Researcher: The target is a MobC family plasmid mobilization relaxosome protein from Eubacteriales.

Target sequence: MSRLNEELKIRISPEDKERIKLKMEDAGILTMSAYVRKMALDGICIRLDLKDVRQLTVMLRRCSDNLNQYAKRANETGSIYAVDIEDLQKRLDEIWELSRQSLASLAAIR

Starting minibinder: SKEMLKKLAEEFVEQVIAFPKNQIEKLEKQKKTASKGGKKSIQRLINVLKIFYKNASKDLLSDLAGLIKALN

Predicted complex (target, then binder):
């Protein structure tokens, strides 16, 4: 490993500093710099993108709204269009694909 | 932090699985007061959701279990 020639300066709250010290004790690591370096280089990073969570929420809301409309028409007319069934299936497939991709991203963090 | 990742993944999967279940419950209530044709039409929507719920529960829970095992 190369010499440690560079400095990294970070600001943290007193509460976070105490939490880091507890985690250092659990890991048996004696210095803050060694712990921070190890976690930054080797640690698991949270990769669940807030964009994916927002997109899931939008997809679920749109699917719910469309289901309400399809059910209302079914109650009023006694029938449902084939295209509405196809739309529901498509929206559910999209929700499924996003969910699988999000979990795969988390699994790849290792 | 591994416990946080496990928690987030569990909540994410639960949200996706709960959605079709919640929509089915709403549609069952609407079906009770619908006409004969309306009941049949609403049941078609319910059946699509049931297929999604069955497949999503199997596959997403399997993926989640694999993620949890990998994080241990």
């Amino acid at each position: 490993m190369s010499r440690l020639n560079e400095e990294l300066k970070i600001r943290i709250s007193p509460e976070d500093k105490e939490r880091i010290k507890l985690k250092m004790e659990d890991a048996g690591i004696l210095t803050m710099s060694a712990y921070v370096r190890k976690m930054a280089l080797d640690g698991i990073c949270i990769r669940l993108d807030l964009k994916d969570v927002r997109q899931l929420t939008v997809m679920l809301r749109r699917c719910s709204d469309n289901l309400n409309q399809y059910a209302k028409r079914a109650n009023e007319t006694g029938s449902i269009y084939a295209v509405d069934i196809e739309d529901l299936q498509k929206r559910l497939d999209e929700i499924w694909e996003l969910s699988r991709q999000s979990l795969a991203s988390l699994a790849a963090i290792r | 932090s591994k416990e946080m990742l496990k928690k987030l993944a569990e909540e994410f999967v639960e949200q996706v699985i709960a959605f079709p279940k919640n929509q089915i419950e709403k549609l069952e209530k609407q079906k009770k007061t619908a006409s004969k044709g309306g009941k049949k039409s609403i049941q078609r929507l319910i059946n699509v959701l049931k297929i999604f719920y069955k497949n999503a529960s199997k596959d997403l829970l399997s993926d989640l279990a694999g993620l949890i095992k990998a994080l241990n």

Modeller: Every structure and outcome here reflects a computed view of the interface, and none is a laboratory measurement.

Researcher: Binder Ser41 touches target Ala74, Ser79 and Ile80 and hydrogen-bonds to the Gly78 backbone. Does S41Y improve affinity?

Modeller: No, predicted affinity drops, so the starting design remains the baseline. Tyrosine keeps target Ala74 and Ile80 but loses Ser79 and the hydrogen bond. Its ring is probably too bulky beside this loop.

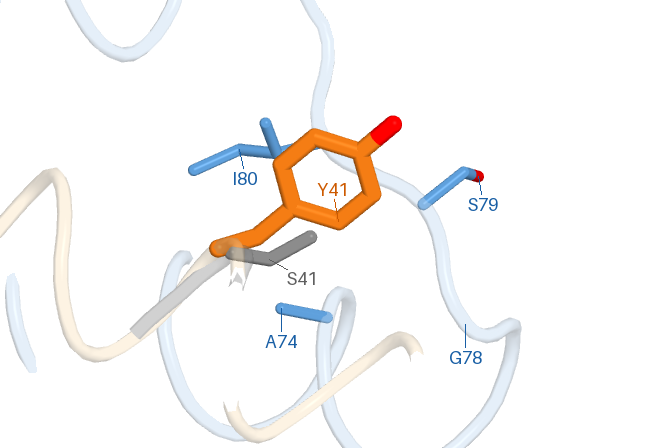
S41Y beside target Ala74, Gly78, Ser79 and Ile80, with the old side chain gray, the new one orange and target residues blue. In every panel, a dashed line is a polar contact in that particular model; the text follows the consensus of the predictions, so the two can differ.

Researcher: How does S41A with N55D and L67H stack up against the baseline? Binder Asn55 has no steady contact, and Leu67 rests on target Leu106 and Ala107.

Modeller: Ahead in predicted binding, so all three swaps enter the baseline. Ala41 keeps the serine's packing without its hydrogen bond, Asp55 grazes target Trp96, and His67 lies against target Leu103, Ala104 and Ala107. Histidine's flat ring may suit that surface, but no single swap can take the credit.

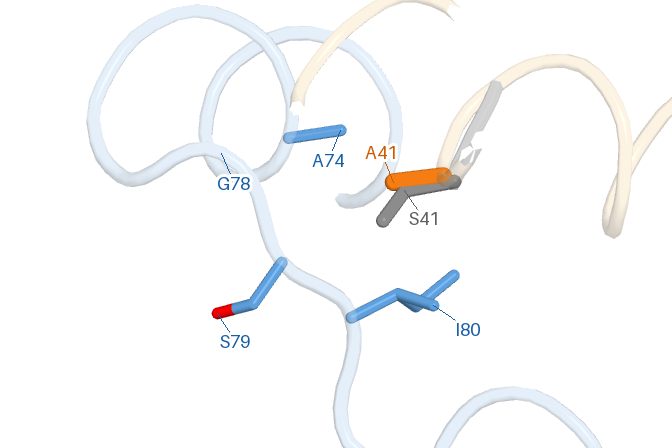
S41A with target Ala74, Gly78, Ser79 and Ile80.

Researcher: Binder Gln23 meets target Ser64 and Leu67, Ala41 sits by the loop, and Asp59 touches target Trp96. Is binding impaired by Q23E, A41Q and D59S together?

Modeller: No, predicted binding is preserved, and the baseline stays. Glu23 adds a hydrogen bond to target Ser64, Gln41 loses target Ala74, and Ser59 still touches the tryptophan. Small gains and losses may cancel.

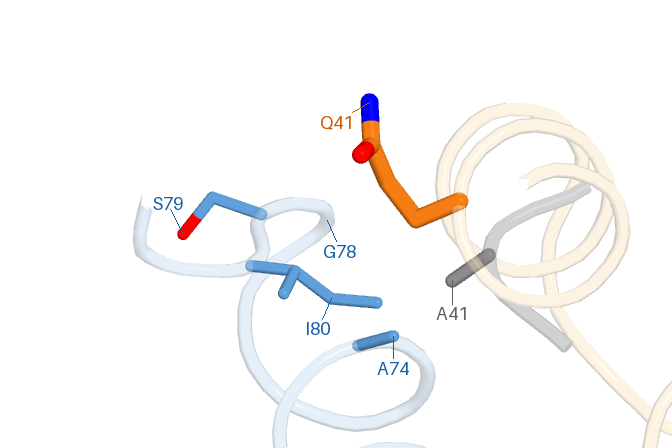
A41Q with target Ala74, Gly78, Ser79 and Ile80.

Researcher: Binder Leu64, in the second helix, rests against target Leu103. Is L64I enhancing, neutral or detrimental?

Modeller: Strongly detrimental in the prediction. Isoleucine finds no steady contact, and binder Asp63 loses its salt bridge to target Arg100, among other losses. Branching close to the backbone may unsettle this stretch of helix.

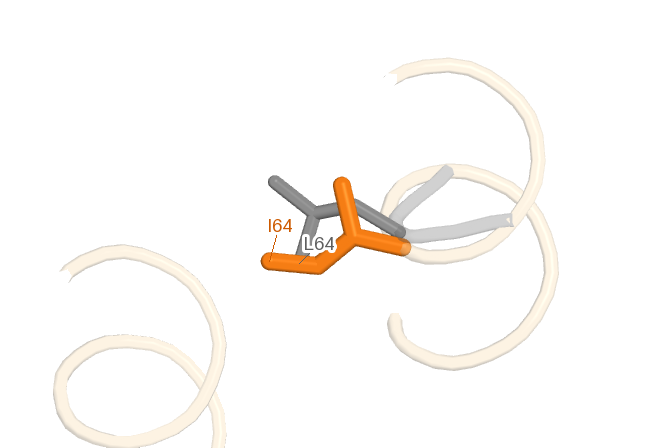
L64I, with the old binder laid onto the new pose and no target residue near enough to draw.

Researcher: Explain what L49D does to binding. Binder Leu49 nestles against target Leu67 and Leu92.

Modeller: It impairs predicted binding. Aspartate only skims those leucines and target Leu88. A short, charged side chain is costly to take out of water, and this greasy patch probably offers nothing in return.

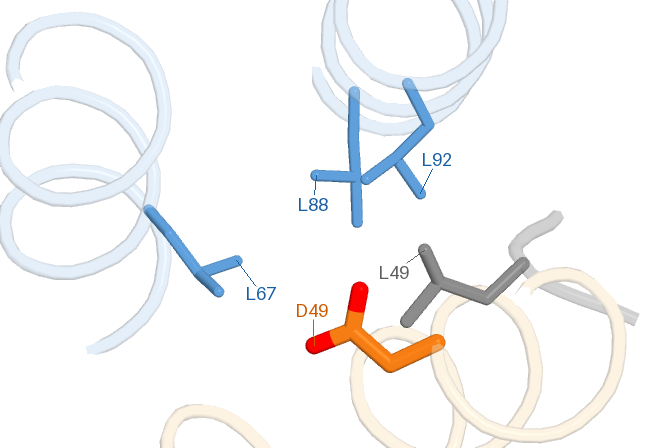
L49D among target Leu67, Leu88 and Leu92.

Researcher: Do L45M, L49Y and D63P improve affinity? Binder Leu45 touches target Tyr70 and Ile80, Leu49 covers that leucine patch, and Asp63 pairs with target Arg100.

Modeller: No, predicted affinity drops sharply, and the binder has no reliable placement from which to read contacts. Proline could kink the helix and cannot form the salt bridge, while tyrosine could crowd the patch, but their effects can't be separated.

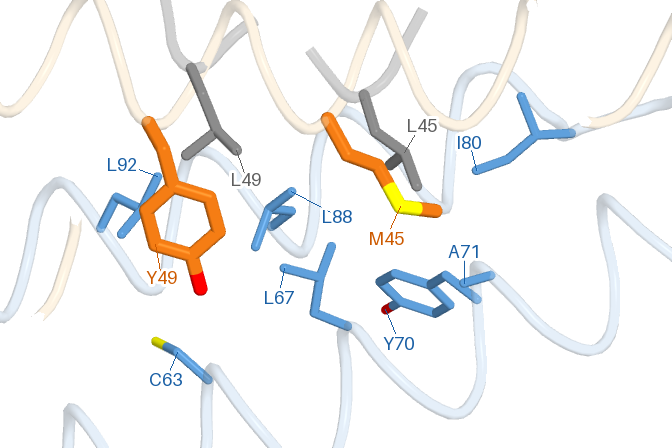
L45M and L49Y near target Leu67, Tyr70, Ile80, Leu88 and Leu92.

Researcher: Binder Ala9, in the first helix, only brushes target Leu103 and Leu106. How does the A9L mutant compare with the baseline?

Modeller: It comes out ahead in predicted binding and becomes the baseline. Leucine packs against both leucines and target Ala107, although binder Leu64 loses touch with target Leu103. The longer nonpolar side chain likely fills space that alanine leaves empty.

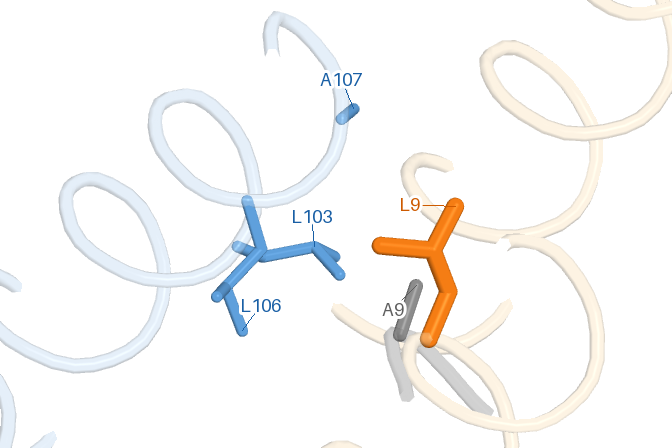
A9L with target Leu103, Leu106 and Ala107.

Researcher: Binder Arg44 leans on target Ile85. Is binding impaired by R44F?

Modeller: Yes, the prediction has it impaired. Phenylalanine reaches target Ile80 as well as Ile85, but binder Ala41 loses Ile80 and binder Val48 loses target Leu88. The rigid ring may gain its contact by displacing its neighbours.

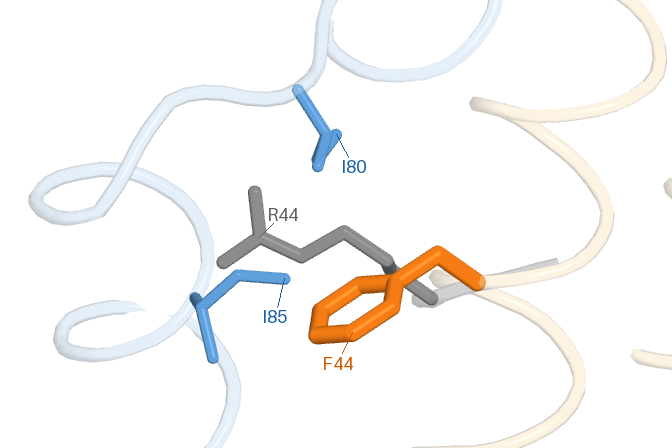
R44F with target Ile80 and Ile85.

Researcher: Classify F52W: enhancing, neutral or detrimental? Binder Phe52 lies against target Leu92 and Trp96.

Modeller: Neutral for predicted affinity, so Phe52 stays. Tryptophan keeps both contacts, adds target Ile95 and hydrogen-bonds to the Leu92 backbone. Either ring seems to serve, and the contacts don't explain why the additions bring no gain.

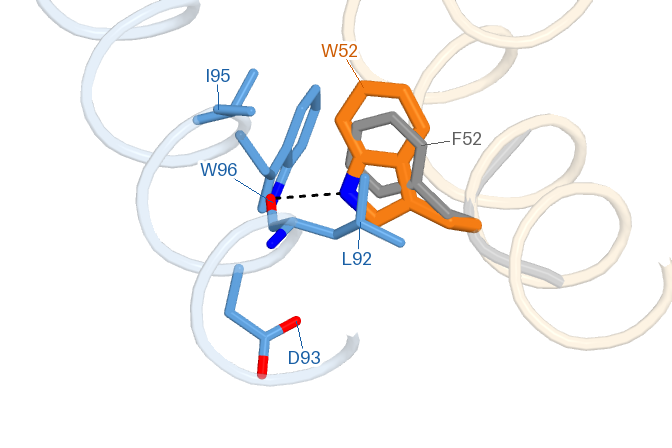
F52W with target Leu92, Asp93, Ile95 and Trp96.

Researcher: Binder Leu9 covers target Leu103, Leu106 and Ala107, Leu27 grazes target Leu67 and Ala71, and Val48 touches target Leu88. What do L9M, L27F and V48A do?

Modeller: Together they impair predicted binding. Met9 keeps the same partners and Phe27 packs more fully, but Ala48 hardly reaches target Leu88 or Leu92. A gap left by the valine is one plausible cause, though that swap isn't isolated.

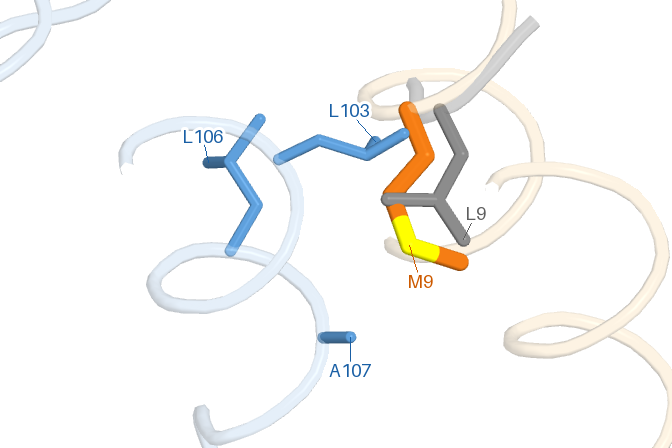
L9M with target Leu103, Leu106 and Ala107.

Researcher: Does D63E improve affinity? Binder Asp63 forms the salt bridge with target Arg100.

Modeller: No, predicted affinity is steady, and Asp63 stays. Glutamate keeps the bridge and also packs against the arginine. The negative charge probably matters more than the length of the side chain carrying it.

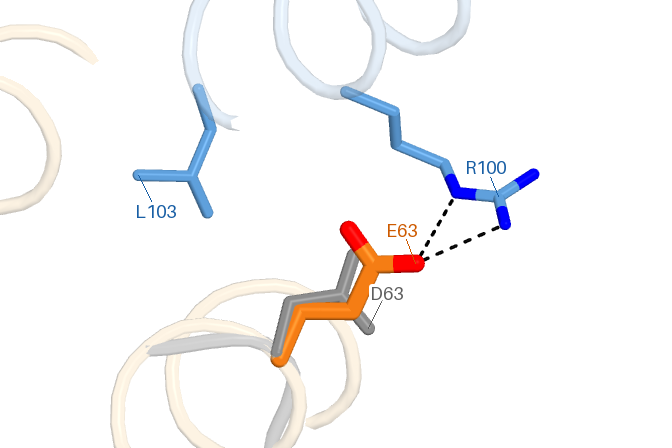
D63E with target Arg100 and Leu103.

Researcher: How does a mutant with L45V, F52V and L71F stack up? Binder Leu45 meets target Tyr70 and Ile80, Phe52 meets target Leu92 and Trp96, and Leu71 has no steady partner.

Modeller: Behind the baseline in predicted binding. Val45 makes only glancing contacts, Val52 loses target Trp96, and Phe71 just brushes target Ala107. Shrinking two hydrophobic side chains probably loosens the interface, with little compensation at the binder's end.

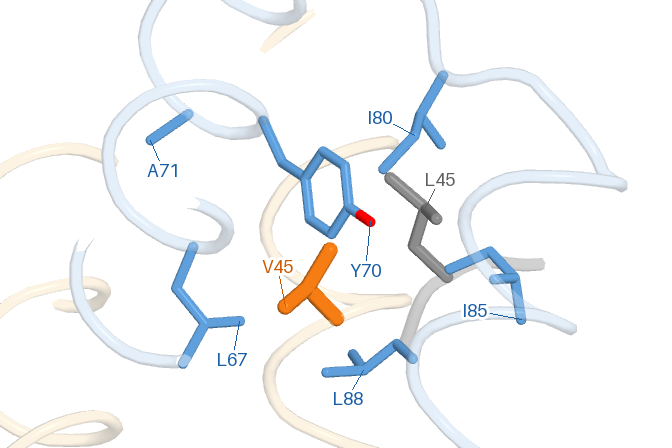
L45V amid target Leu67, Tyr70, Ala71, Ile80, Ile85 and Leu88.

Researcher: Is binding impaired by Q30L, A41S and H67L? Binder Gln30 skims target Asn68, Ala71 and Asn75, Ala41 sits by the loop, and His67 covers target Leu103, Ala104 and Ala107.

Modeller: Yes, predicted binding is severely impaired. Leu30 packs against target Ala71, and Ser41 hydrogen-bonds to the target backbone at Gly78 and Ile80. However, binder Leu67 misses target Ala104, and the salt bridge to target Arg100 disappears. Weakening at that end may outweigh the new hydrogen bonds, though any of the swaps could contribute.

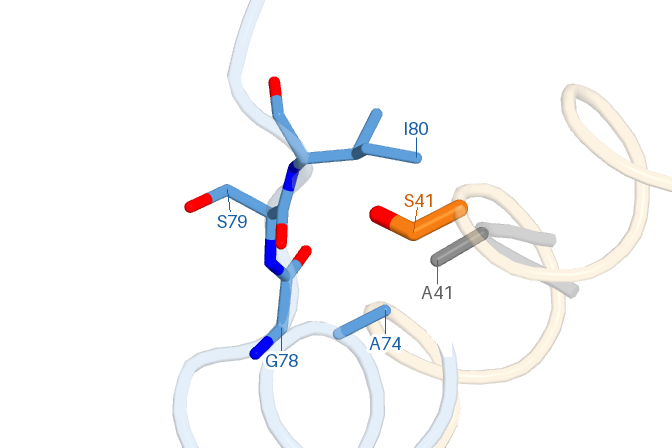
A41S with target Ala74, Gly78, Ser79 and Ile80.

Researcher: Binder Ala56 touches target Trp96. Would you class A56F as enhancing, neutral or detrimental?

Modeller: Enhancing for predicted affinity, so it joins the baseline. Phenylalanine spans target Trp96 and Ser99, while binder Phe12 gives up Ser99. Binder Asp55 now packs against the tryptophan, and Asp59 hydrogen-bonds to it. The ring likely fills spare room and helps enclose that large aromatic side chain.

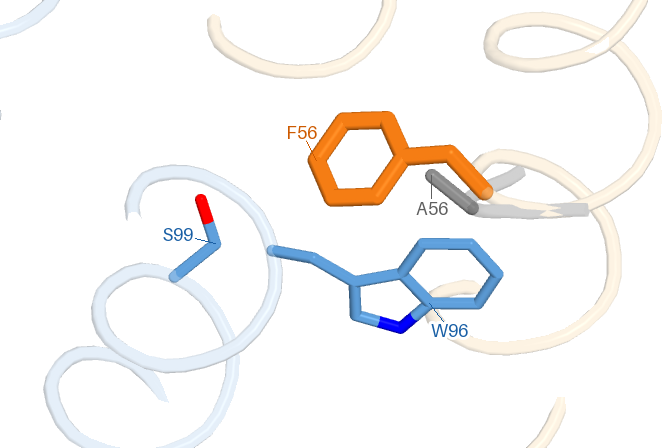
A56F with target Trp96 and Ser99.

Researcher: With binder Phe56 on target Trp96 and Ser99, explain what F56Y does.

Modeller: It leaves predicted binding about the same, so Phe56 stays. Tyrosine adds target Ile95 and a hydrogen bond to Ser99. The ring probably supplies the benefit, while the new bond may only repay the cost of removing water from the hydroxyl.

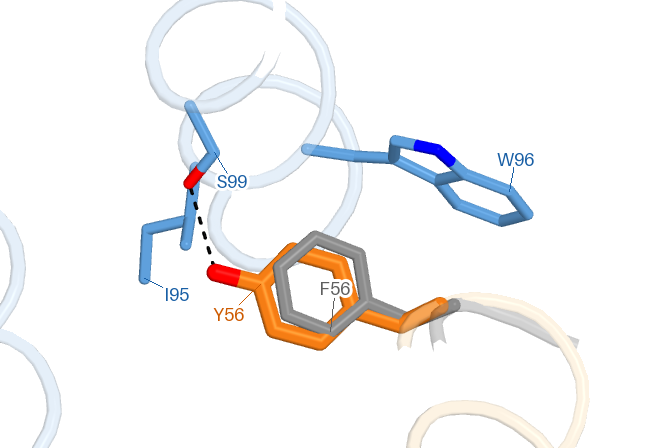
F56Y with target Ile95, Trp96 and Ser99.

Researcher: Do Q30E, F56A and H67A improve affinity? Binder Gln30 lightly touches target Asn68, Ala71 and Asn75, Phe56 covers target Trp96 and Ser99, and His67 covers target Leu103, Ala104 and Ala107.

Modeller: No, predicted affinity falls steeply. Glu30 remains marginal, Ala56 keeps only target Trp96, and Ala67 scarcely reaches target Ala107. Binder Asp59 also loses its hydrogen bond to the tryptophan. F56A undoes a gain seen on its own, and removing the histidine ring may add to the loss.

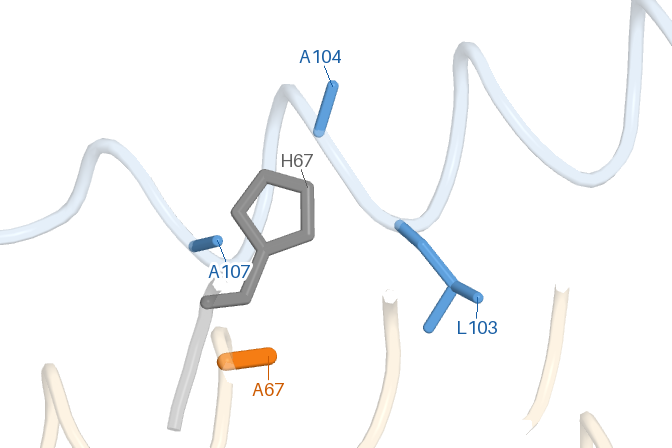
H67A with target Leu103, Ala104 and Ala107.

Researcher: Which design is best overall?

Modeller: The one carrying A9L, S41A, N55D, A56F and L67H. It has a confidently modelled interface and is predicted to bind far better than the start.

Final sequence: SKEMLKKLLEEFVEQVIAFPKNQIEKLEKQKKTASKGGKKAIQRLINVLKIFYKDFSKDLLSDLAGHIKALN

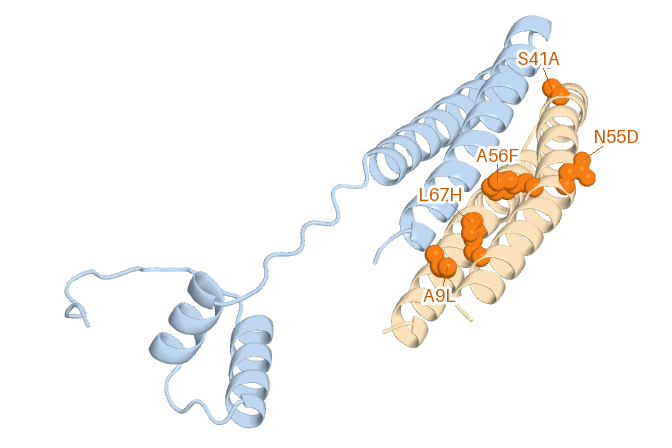
The whole final complex, with the target pale blue, the binder pale orange and side chains that differ from the start as orange spheres.

Researcher: What does this target want from a binder?

Modeller: The predictions favor well-fitted nonpolar packing along its helices. On the binder's first helix, that means leucine at 9 against target Leu103, Leu106 and Ala107, alongside binder Phe12, Val13 and Phe19. On the second, it means leucines at 45, 49 and 60, valine at 48, and aromatic rings at 52 and 56 around target Trp96. They also favor aspartate or glutamate at binder 63 facing target Arg100, with binder Asp59 close by. Alanine at binder 41 and histidine at 67 belong to the best design, though neither swap is tested alone.

The predictions disfavor tyrosine at binder 41, phenylalanine at 44, aspartate at 49 and isoleucine at 64. Combinations that shrink the packing side chains or put proline in the helix also fare poorly. Extra hydrogen bonds bring no clear predicted gain by themselves, whereas both single swaps that help replace an alanine with a larger hydrophobic side chain.